The target is the DNA-binding protein HU-alpha from Pseudomonas.

Target sequence: MNKKQLINDIAKRAEMTRVEAGFVLNEFLDAVASALIAGERISLVGFGQFTVNHVPKRQGRNPQTGKKITIAARNKPVFKPGKKLKEAVR

Starting binder sequence: DSSSAIAVVVLALAGLMFQGPDDPEAIREAAEQLAKALGMPVEEVEEGLKEIKTIKQAAQLFIKLARALRRGGGKEELRRLFREFMRELRRRR

Backbone model:
């Protein structure tokens, strides 16, 4: 299912136009992204949590050369499913 | 700030749409978040949200408030739009 297909499904379920459904979906995605950029967590009760994990700097090796390389620290956006969602898809 | 306000309003109403507009826990949670963004008493927001009976109605409120925020609307405009929306829902009963 791609974004266009999801928009169509939302429009049918909520009895709205595809334009309106697209606006709703886009605003939700933007709100999630903006909150995570600001260092906030998003908890949707009964569904799950959007958060950011910090992955620390570490050492690795170039598999071609064997040389040591430093793998930079980074922030990783993650989704942590809630209990109800996990049980629903088991 | 206004970025934070947009996120709060959007996520509160999306939560209501996903969990169901007639779920008491969903209504309470959305009301607590939305009241902060609107500068309204939680009890007033909660009573207003109880007038929403369908996902379509929740989506209509979502669209109205989010568009106002995108135009640079402040708390006074959001409160007016929220109260007008709820008044309209009550008339149609």
């Amino acid at each position: 299912m791609n974004k266009k297909q999801l928009i169509n499904d939302i429009a049918k379920r909520a009895e709205m136009t595809r334009v309106e459904a697209g606006f709703v979906l886009n605003e939700f995605l933007d709100a999630v992204a903006s909150a995570l950029i600001a260092g906030e967590r998003i908890s949707l009760v009964g569904f799950g949590q959007f958060t950011v994990n910090h992955v620390p700097k570490r050492q690795g090796r170039n598999p071609q050369t064997g040389k040591k390389i430093t793998i930079a620290a980074r922030n990783k956006p993650v989704f942590k499913p809630g209990k109800k969602l996990k049980e629903a898809v088991r | 700030d206004s970025s934070s306000a947009i996120a709060v309003v959007v996520l509160a109403l999306a939560g209501l749409m996903f969990q169901g507009p007639d779920d008491p826990e969903a209504i309470r949670e959305a009301a607590e978040q939305l009241a902060k963004a609107l500068g309204m008493p939680v009890e007033e927001v909660e009573e207003g949200l109880k007038e929403i009976k369908t996902i379509k109605q929740a989506a209509q409120l979502f669209i109205k408030l989010a568009r106002a925020l995108r135009r640079g609307g402040g708390k006074e405009e959001l409160r007016r739009l929220f109260r007008e929306f709820m008044r309209e829902l009550r008339r149609r009963r």

All structures and effects on binding described here are computed predictions, not measurements.

What does E25Q+E29Y+I63F do to the starting design, the first baseline? Binder Glu25 grazes target Val45, binder Glu29 rests against it, and Ile63 in binder helix 4 lies across target Glu20, Phe23 and Val24.

Result: Predicted affinity decreases, so the baseline stands. The candidate cannot be placed reliably on the target, leaving no contacts to show which swap is responsible.

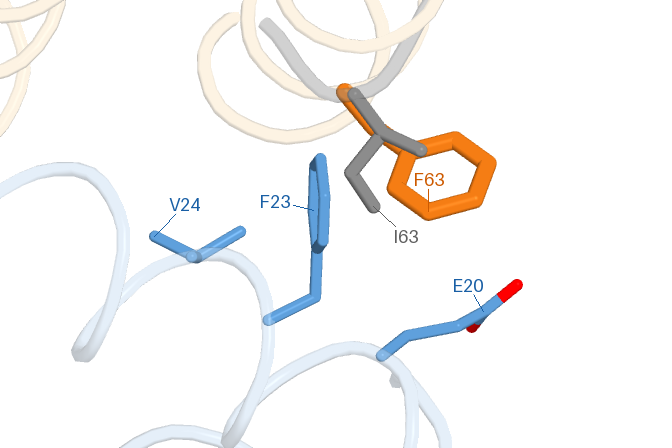
I63F beside target Glu20, Phe23 and Val24, with the old side chain gray, the new one orange and target residues blue. Here and below, any dashes link polar atoms that lie close in one sampled model; the text goes by what most predictions agree on, which may be fewer bonds.

How does A59N+F62W+R70K fare? Along binder helix 4, Ala59 touches target Met16, Phe62 covers target Val24 and Glu27, and Arg70 forms salt bridges with target Glu27 and Asp30.

Result: This candidate ranks lower and is dropped. Its binding position is uncertain. A polar asparagine, a bulkier ring or a shorter basic side chain could each disturb the fit, but their effects cannot be separated.

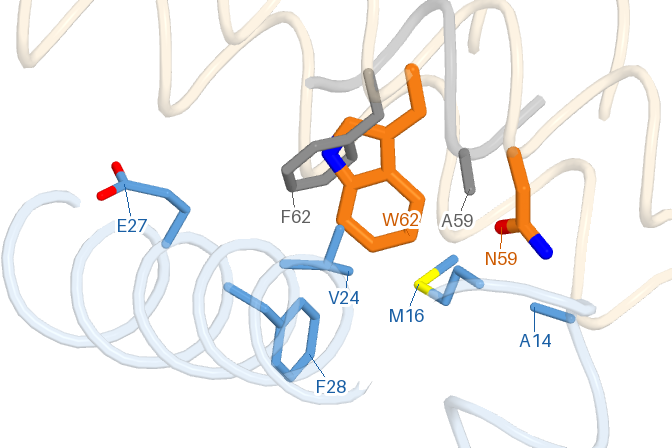
F62W and A59N near target Met16, Val24, Glu27 and Phe28.

What follows from S3E+G15Q+F62M? In binder helix 1, Ser3 has no lasting contact and Gly15 only brushes target Leu44. Binder Phe62 sits against target Val24 and Glu27.

Result: A large predicted gain makes this the new baseline. Binder Gln15 lies against target Leu44 and Val45 and hydrogen-bonds to the latter's backbone. Binder Met62 keeps the contact with target Val24, and binder Glu3 just reaches target Ser34. Elsewhere, binder Phe18 meets target Gly46, while binder Met17 loosens from target Val24. Glutamine plausibly fills space that glycine leaves empty, though no swap is tested alone.

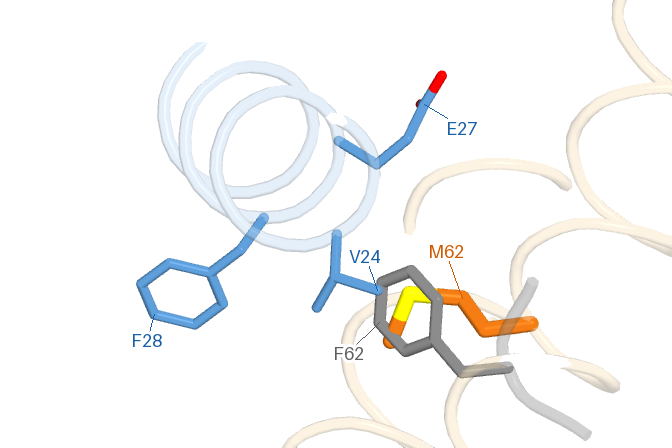
F62M beside target Val24, Glu27 and Phe28.

Does exchanging one positive side chain for another, K56R, matter? Lys56 in binder helix 4 makes only glancing contact with target Ala14, Glu15, Met16 and Glu20.

Result: Predicted affinity increases, and K56R joins the baseline. Binder Arg56 rests on target Met16 and forms a salt bridge with target Glu20. Arginine's longer reach and broad charged tip probably let it engage a carboxylate that lysine only approaches.

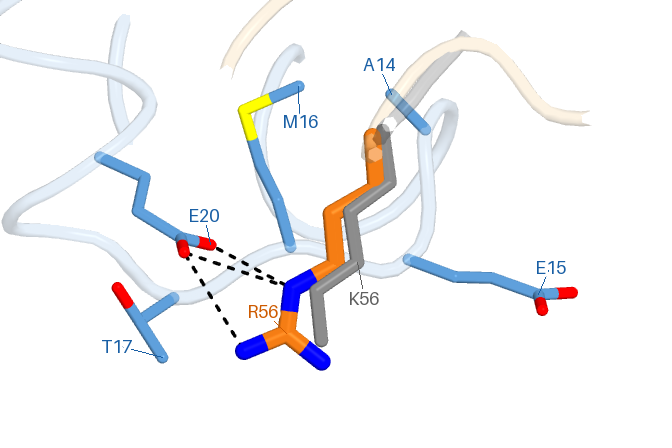
K56R among target Glu15, Met16 and Glu20.

What happens with A14L+R56M+R67K? Ala14 in binder helix 1 sits against target Phe28. In binder helix 4, Arg56 engages target Met16 and Glu20, and Arg67 leans on target Phe23.

Result: The candidate scores far below the baseline and is discarded. No dependable complex emerges. Methionine cannot form the salt bridge, and leucine may crowd target Phe28, but neither explanation can be checked.

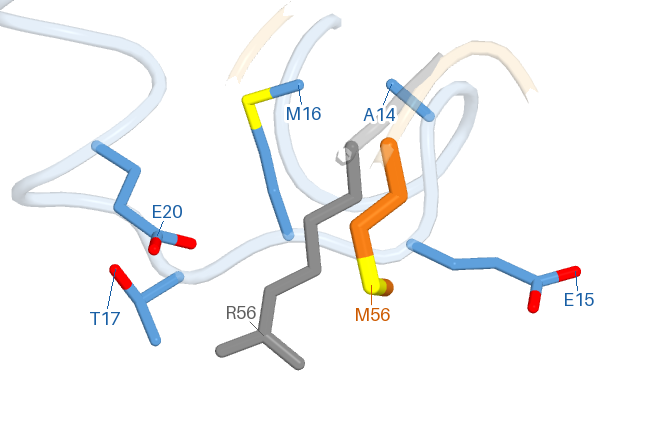
R56M near target Met16 and Glu20.

How does Q19N+E29T+A66I compare? Binder Gln19, in helix 1, rests on target Val45, which binder Glu29 in helix 2 now only skims. Binder Ala66 lightly touches target Glu27.

Result: These swaps are predicted to impair binding and are not kept. Binder Asn19 hydrogen-bonds to the backbone of target Val45, binder Thr29 stays marginal, and binder Ile66 reaches target Phe23. However, binder Gln15 loses its packing and its own bond to that backbone, a cost that may outweigh the additions.

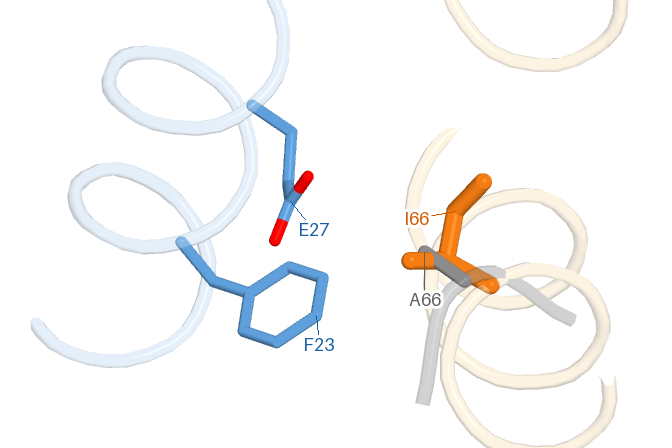
A66I beside target Phe23 and Glu27.

What is the effect of Q60L alone? Gln60, in binder helix 4, hydrogen-bonds to target Glu20.

Result: There is a predicted loss, so glutamine stays. Binder Leu60 makes only faint contact with target Glu20. The likely reason is that a hydrocarbon side chain has no hydrogen bond to offer the carboxylate.

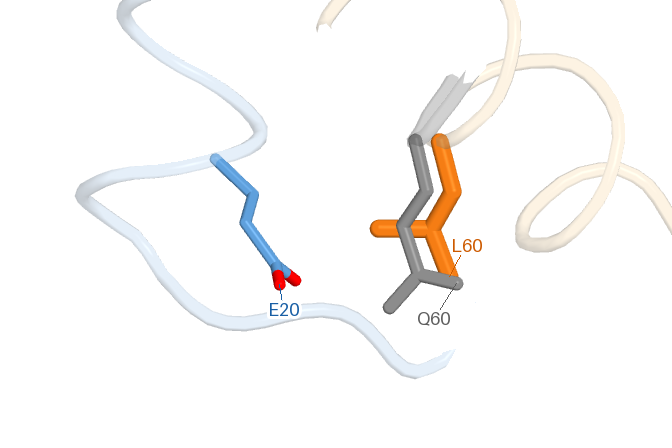
Q60L next to target Glu20.

How does an aromatic swap, R56Y, perform? Binder Arg56 lies along target Met16 and pairs its charge with target Glu20.

Result: Predicted affinity decreases sharply, and arginine is retained. Binder Tyr56 touches both target residues and hydrogen-bonds to the glutamate, while binder Val10 gains contact with target Phe28. Yet the salt bridge disappears, along with binder Gln60's hydrogen bond. A neutral hydroxyl seems a poor substitute for a positive charge here.

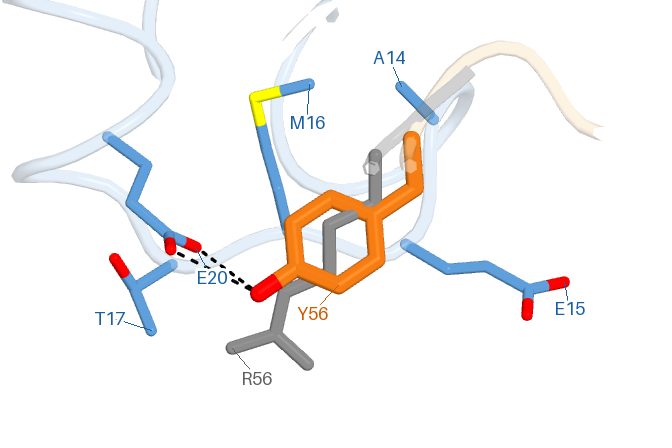
R56Y with target Met16, Thr17 and Glu20.

What about reversing the charge with R56E? The swap again replaces the binder arginine that contacts target Met16 and Glu20.

Result: It ranks far lower, leaving the baseline unchanged. Binder Glu56 still touches target Met16 but puts a negative charge close to target Glu20, and binder Gln60 loses its hydrogen bond. Repulsion in place of attraction probably contributes to the drop.

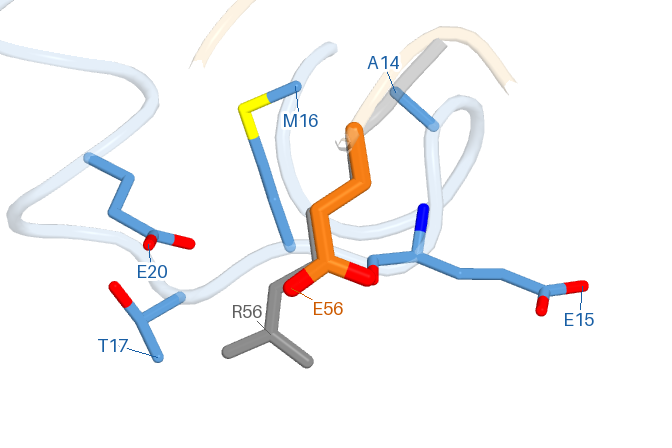
R56E beside target Met16 and Glu20.

Where does Q15F+R56K+R70Y rank? Binder Gln15 contacts target Leu44 and Val45, including a backbone hydrogen bond. Binder Arg56 pairs with target Glu20, and binder Arg70 with target Glu27 and Asp30.

Result: It scores far below the baseline and is set aside. Binder Phe15 retains only target Leu44, binder Lys56 makes just fleeting contacts, and binder Tyr70 touches and hydrogen-bonds to target Glu27. Binder Gln19 picks up a bond to the backbone of target Val45, while binder Gln60 loses its bond. The missing salt bridges are a plausible cause, consistent with the earlier comparison of lysine and arginine at position 56.

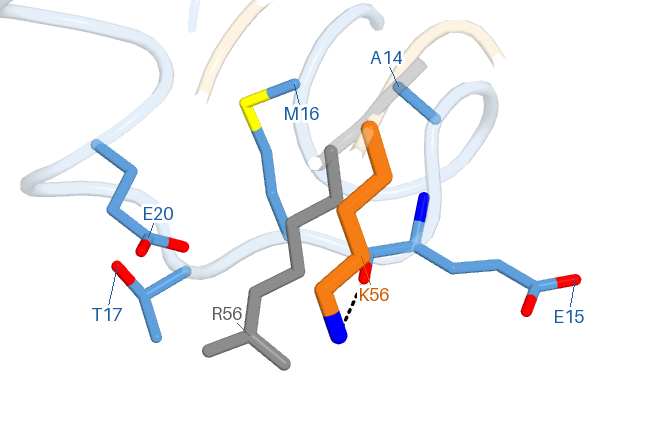
R56K near target Ala14, Glu15, Met16 and Glu20.

What does I63P do? Ile63 sits within binder helix 4, against target Glu20, Phe23 and Val24.

Result: A large predicted loss keeps isoleucine in place. The model finds no convincing bound arrangement. Proline lacks the backbone amide hydrogen that a helix relies on, so it may distort helix 4 as well as shrink its hydrophobic surface.

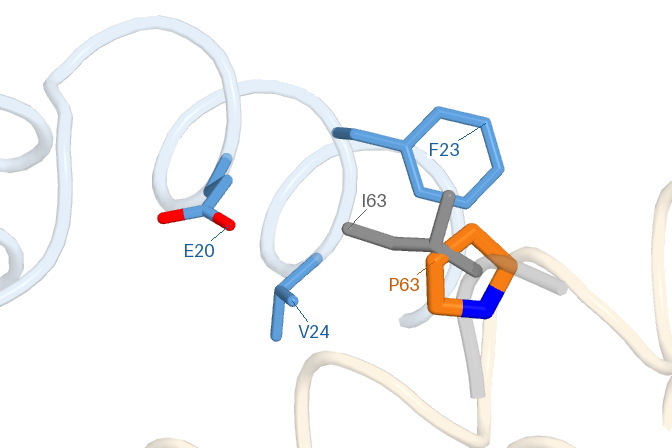
I63P with target Glu20, Phe23 and Val24.

How does the binder respond to A7P+Q19I+R70I? Its Ala7 touches target Ala31, its Gln19 touches target Val45, and its Arg70 bridges target Glu27 and Asp30.

Result: Predicted affinity decreases greatly, and none of the swaps is kept. Binder Pro7 and Ile19 keep the same partners, while binder Ile70 trades the salt bridges for contact with target Phe23. Binder Val10 gains target Phe28, but binder Arg56 slips off target Met16 and binder Gln60's hydrogen bond goes. Lost charge pairing and a proline in helix 1 may both contribute.

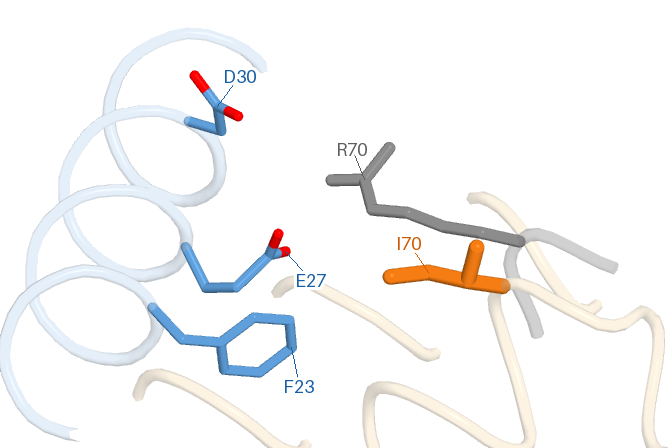
R70I beside target Phe23, Glu27 and Asp30.

What comes of E3H+A7L+V10R, all in binder helix 1? In the baseline, Glu3 hydrogen-bonds to target Ser34, Ala7 meets target Ala31, and Val10 lies against target Glu27 and Ala31.

Result: The candidate ranks much lower and is dropped. Its placement is too uncertain to read contacts from. Larger side chains may not fit where the helix passes close to target Ala31.

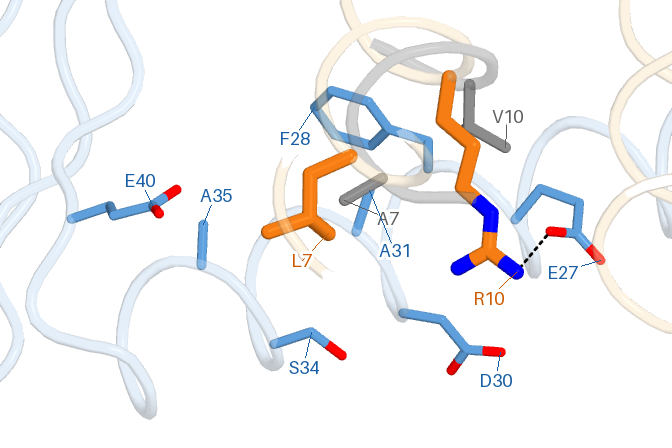
V10R and A7L near target Glu27, Phe28, Ala31 and Ser34.

How does M17A+R56H+R67G turn out? Binder Met17 brushes target Met16 and Val24, binder Arg56 engages target Met16 and Glu20, and binder Arg67 rests on target Phe23.

Result: It scores below the baseline, which stands. Binder Ala17 and Gly67 make no persistent contact. Binder His56 touches target Met16 and Glu20, hydrogen-bonding to the latter and to the backbone of target Glu15, and binder Val10 gains target Phe28. These additions apparently do not repay the lost packing, salt bridge and hydrogen bond from binder Gln60.

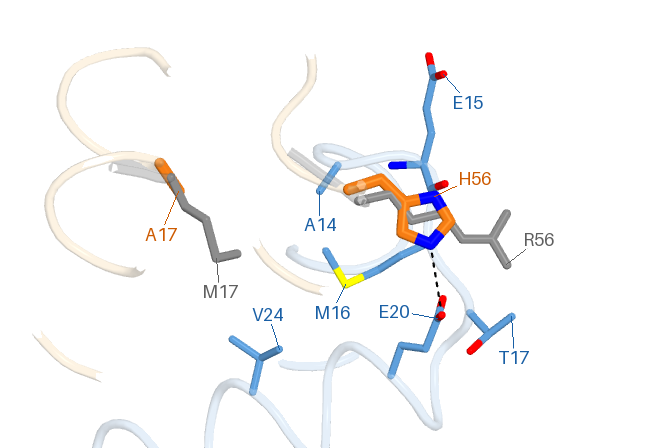
R56H and M17A with target Glu15, Met16, Glu20 and Val24.

What does S4R+I6R+K36E change? Ile6 in binder helix 1 grazes target Glu27. Neither binder Ser4 nearby nor binder Lys36 in helix 2 has a regular partner on the target.

Result: The combination is predicted to improve binding and becomes the baseline. Salt bridges link binder Arg4 to target Glu40 and binder Arg6 to target Glu27, and binder Glu3 settles against target Ser34. Binder Glu36 remains without a partner. The new charge pairs are the likeliest explanation, although each swap's share is unknown.

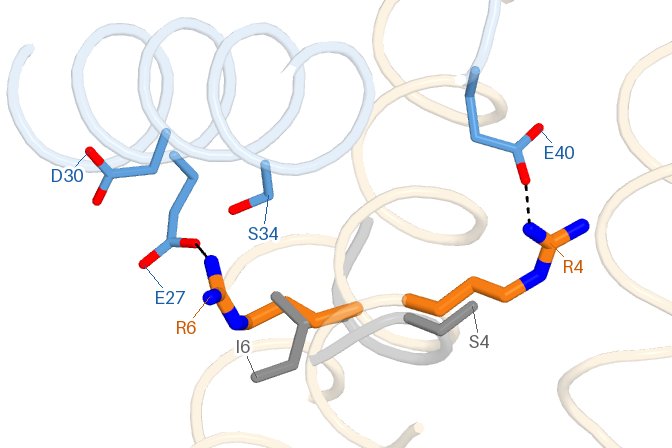
I6R and S4R near target Glu27, Asp30, Ser34 and Glu40.

What is predicted for A7V+L11Y+Q19G? Along binder helix 1, Ala7 meets target Ala31, Leu11 nestles among target Phe28, Ala31 and Ile42, and Gln19 touches target Val45.

Result: The predicted loss is large, and the swaps are discarded. Binder Val7 keeps its partner, but binder Gly19 has none. Binder Tyr11 lies along target Ile42, Ser43 and Leu44, bonding to the serine's backbone. Leaving the hydrophobic patch at target Phe28 and Ala31 may be costly, as may glycine's flexibility in a helix.

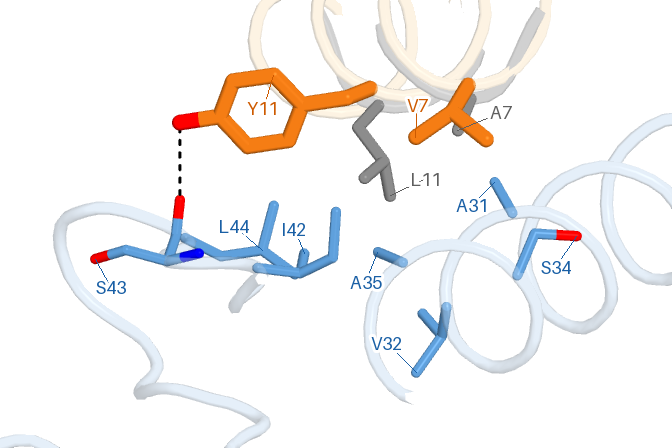
L11Y and A7V beside target Ala31, Ile42, Ser43 and Leu44.

How does R56Y+I63M+R67W compare? In binder helix 4, Arg56 contacts target Met16 and Glu20, Ile63 spans target Glu20, Phe23 and Val24, and Arg67 leans on target Phe23.

Result: This candidate ranks far lower and is not adopted. Binder Tyr56 again replaces the salt bridge with a hydrogen bond, binder Met63 keeps isoleucine's partners, and binder Trp67 hardly reaches target Phe23. Binder Met17, Ile55 and Ala59 all lose packing. R56Y alone gives a large predicted loss on the earlier baseline, so it could explain much of this one.

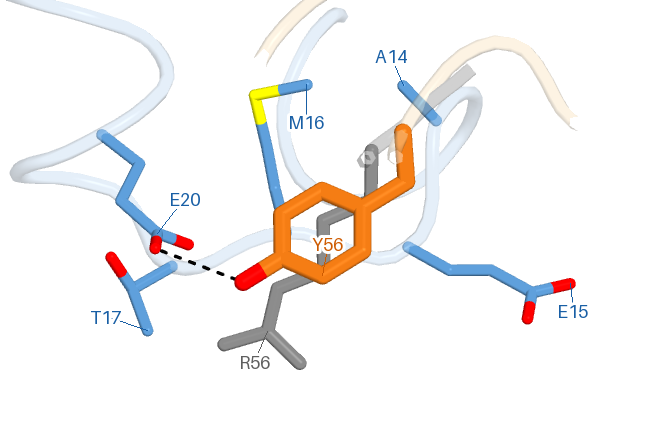
R56Y near target Ala14, Met16 and Glu20.

What does R70M do by itself? Binder Arg70 forms salt bridges from helix 4 to target Glu27 and Asp30.

Result: Predicted affinity decreases, so arginine remains. Binder Met70 and Ala66 both settle on target Phe23, while binder Glu3 loses its hold on target Ser34. The added hydrophobic contact appears to be worth less than the charge pairing it replaces.

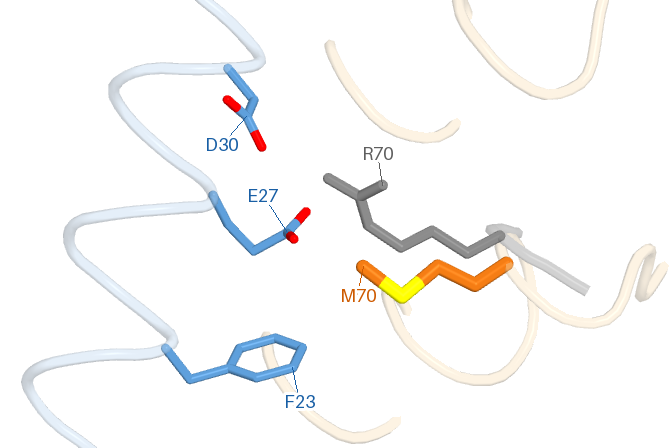
R70M with target Phe23, Glu27 and Asp30.

Does M17L make a difference? In this baseline, Met17 in binder helix 1 rests against target Val24.

Result: The swap is predicted to impair binding and is not kept. Binder Leu17 only skims target Val24, and binder Glu3 no longer packs against target Ser34. Branched leucine probably lacks the reach of the longer, more flexible methionine.

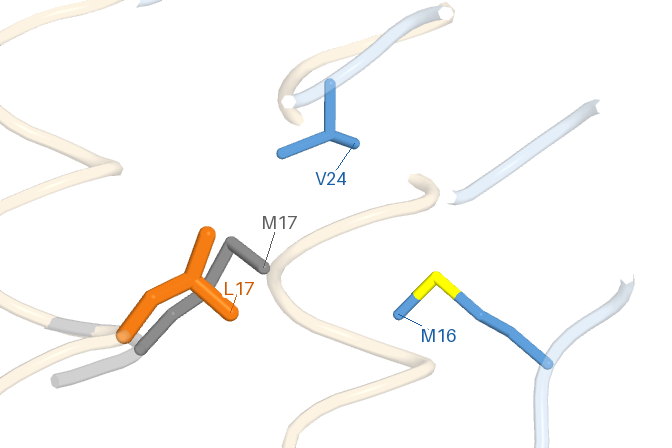
M17L beside target Met16 and Val24.

The best design overall carries S3E+S4R+I6R+G15Q+K36E+K56R+F62M. It ranks far higher than the starting design, and its interface is predicted with confidence.

Final binder sequence: DSERARAVVVLALAQLMFQGPDDPEAIREAAEQLAEALGMPVEEVEEGLKEIKTIRQAAQLMIKLARALRRGGGKEELRRLFREFMRELRRRR

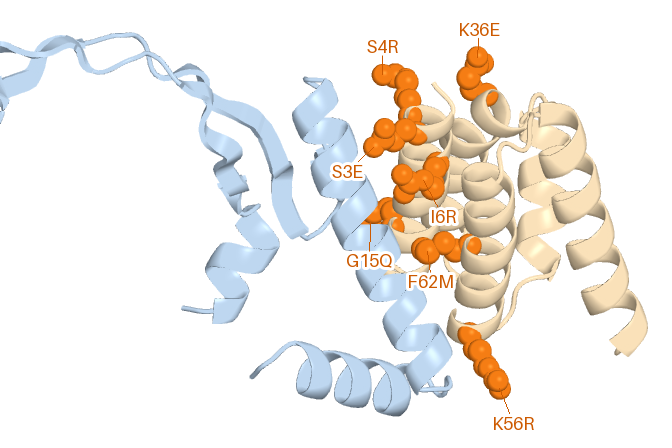
The whole final complex, with the target pale blue, the binder pale orange and side chains that differ from the start as orange spheres.

Against this target, the predictions favor a hydrophobic face on binder helices 1 and 4, edged with positive charge. In helix 1, binder Ala7, Val10, Leu11 and Ala14 supply small or aliphatic side chains to the patch around target Phe28, Ala31 and Ile42. Binder Met17, Met62 and Ile63 gather around target Val24, binder Ile63 and Arg67 cover target Phe23, and binder Ile55 and Ala59 meet target Ala14 and Met16. At the target loop, binder Gln15 bonds to the backbone of target Val45, with binder Gln19 alongside and binder Phe18 on target Gly46 and Phe47.

Single swaps give the clearest preferences: arginine at binder position 56 and glutamine at 60 for target Glu20, arginine at 70 for target Glu27 and Asp30, and methionine over leucine at 17. Support for glutamine at 15, and for arginines at 4 and 6 facing target Glu40 and Glu27, comes only from combined swaps.

The predictions disfavor neutral or acidic replacements for binder Arg56, uncharged ones for binder Arg70, and proline within an interface helix. More tentatively, they argue against added bulk at binder positions 7, 10, 11 and 14. They favor new contacts that leave the existing salt bridges and hydrogen bonds intact.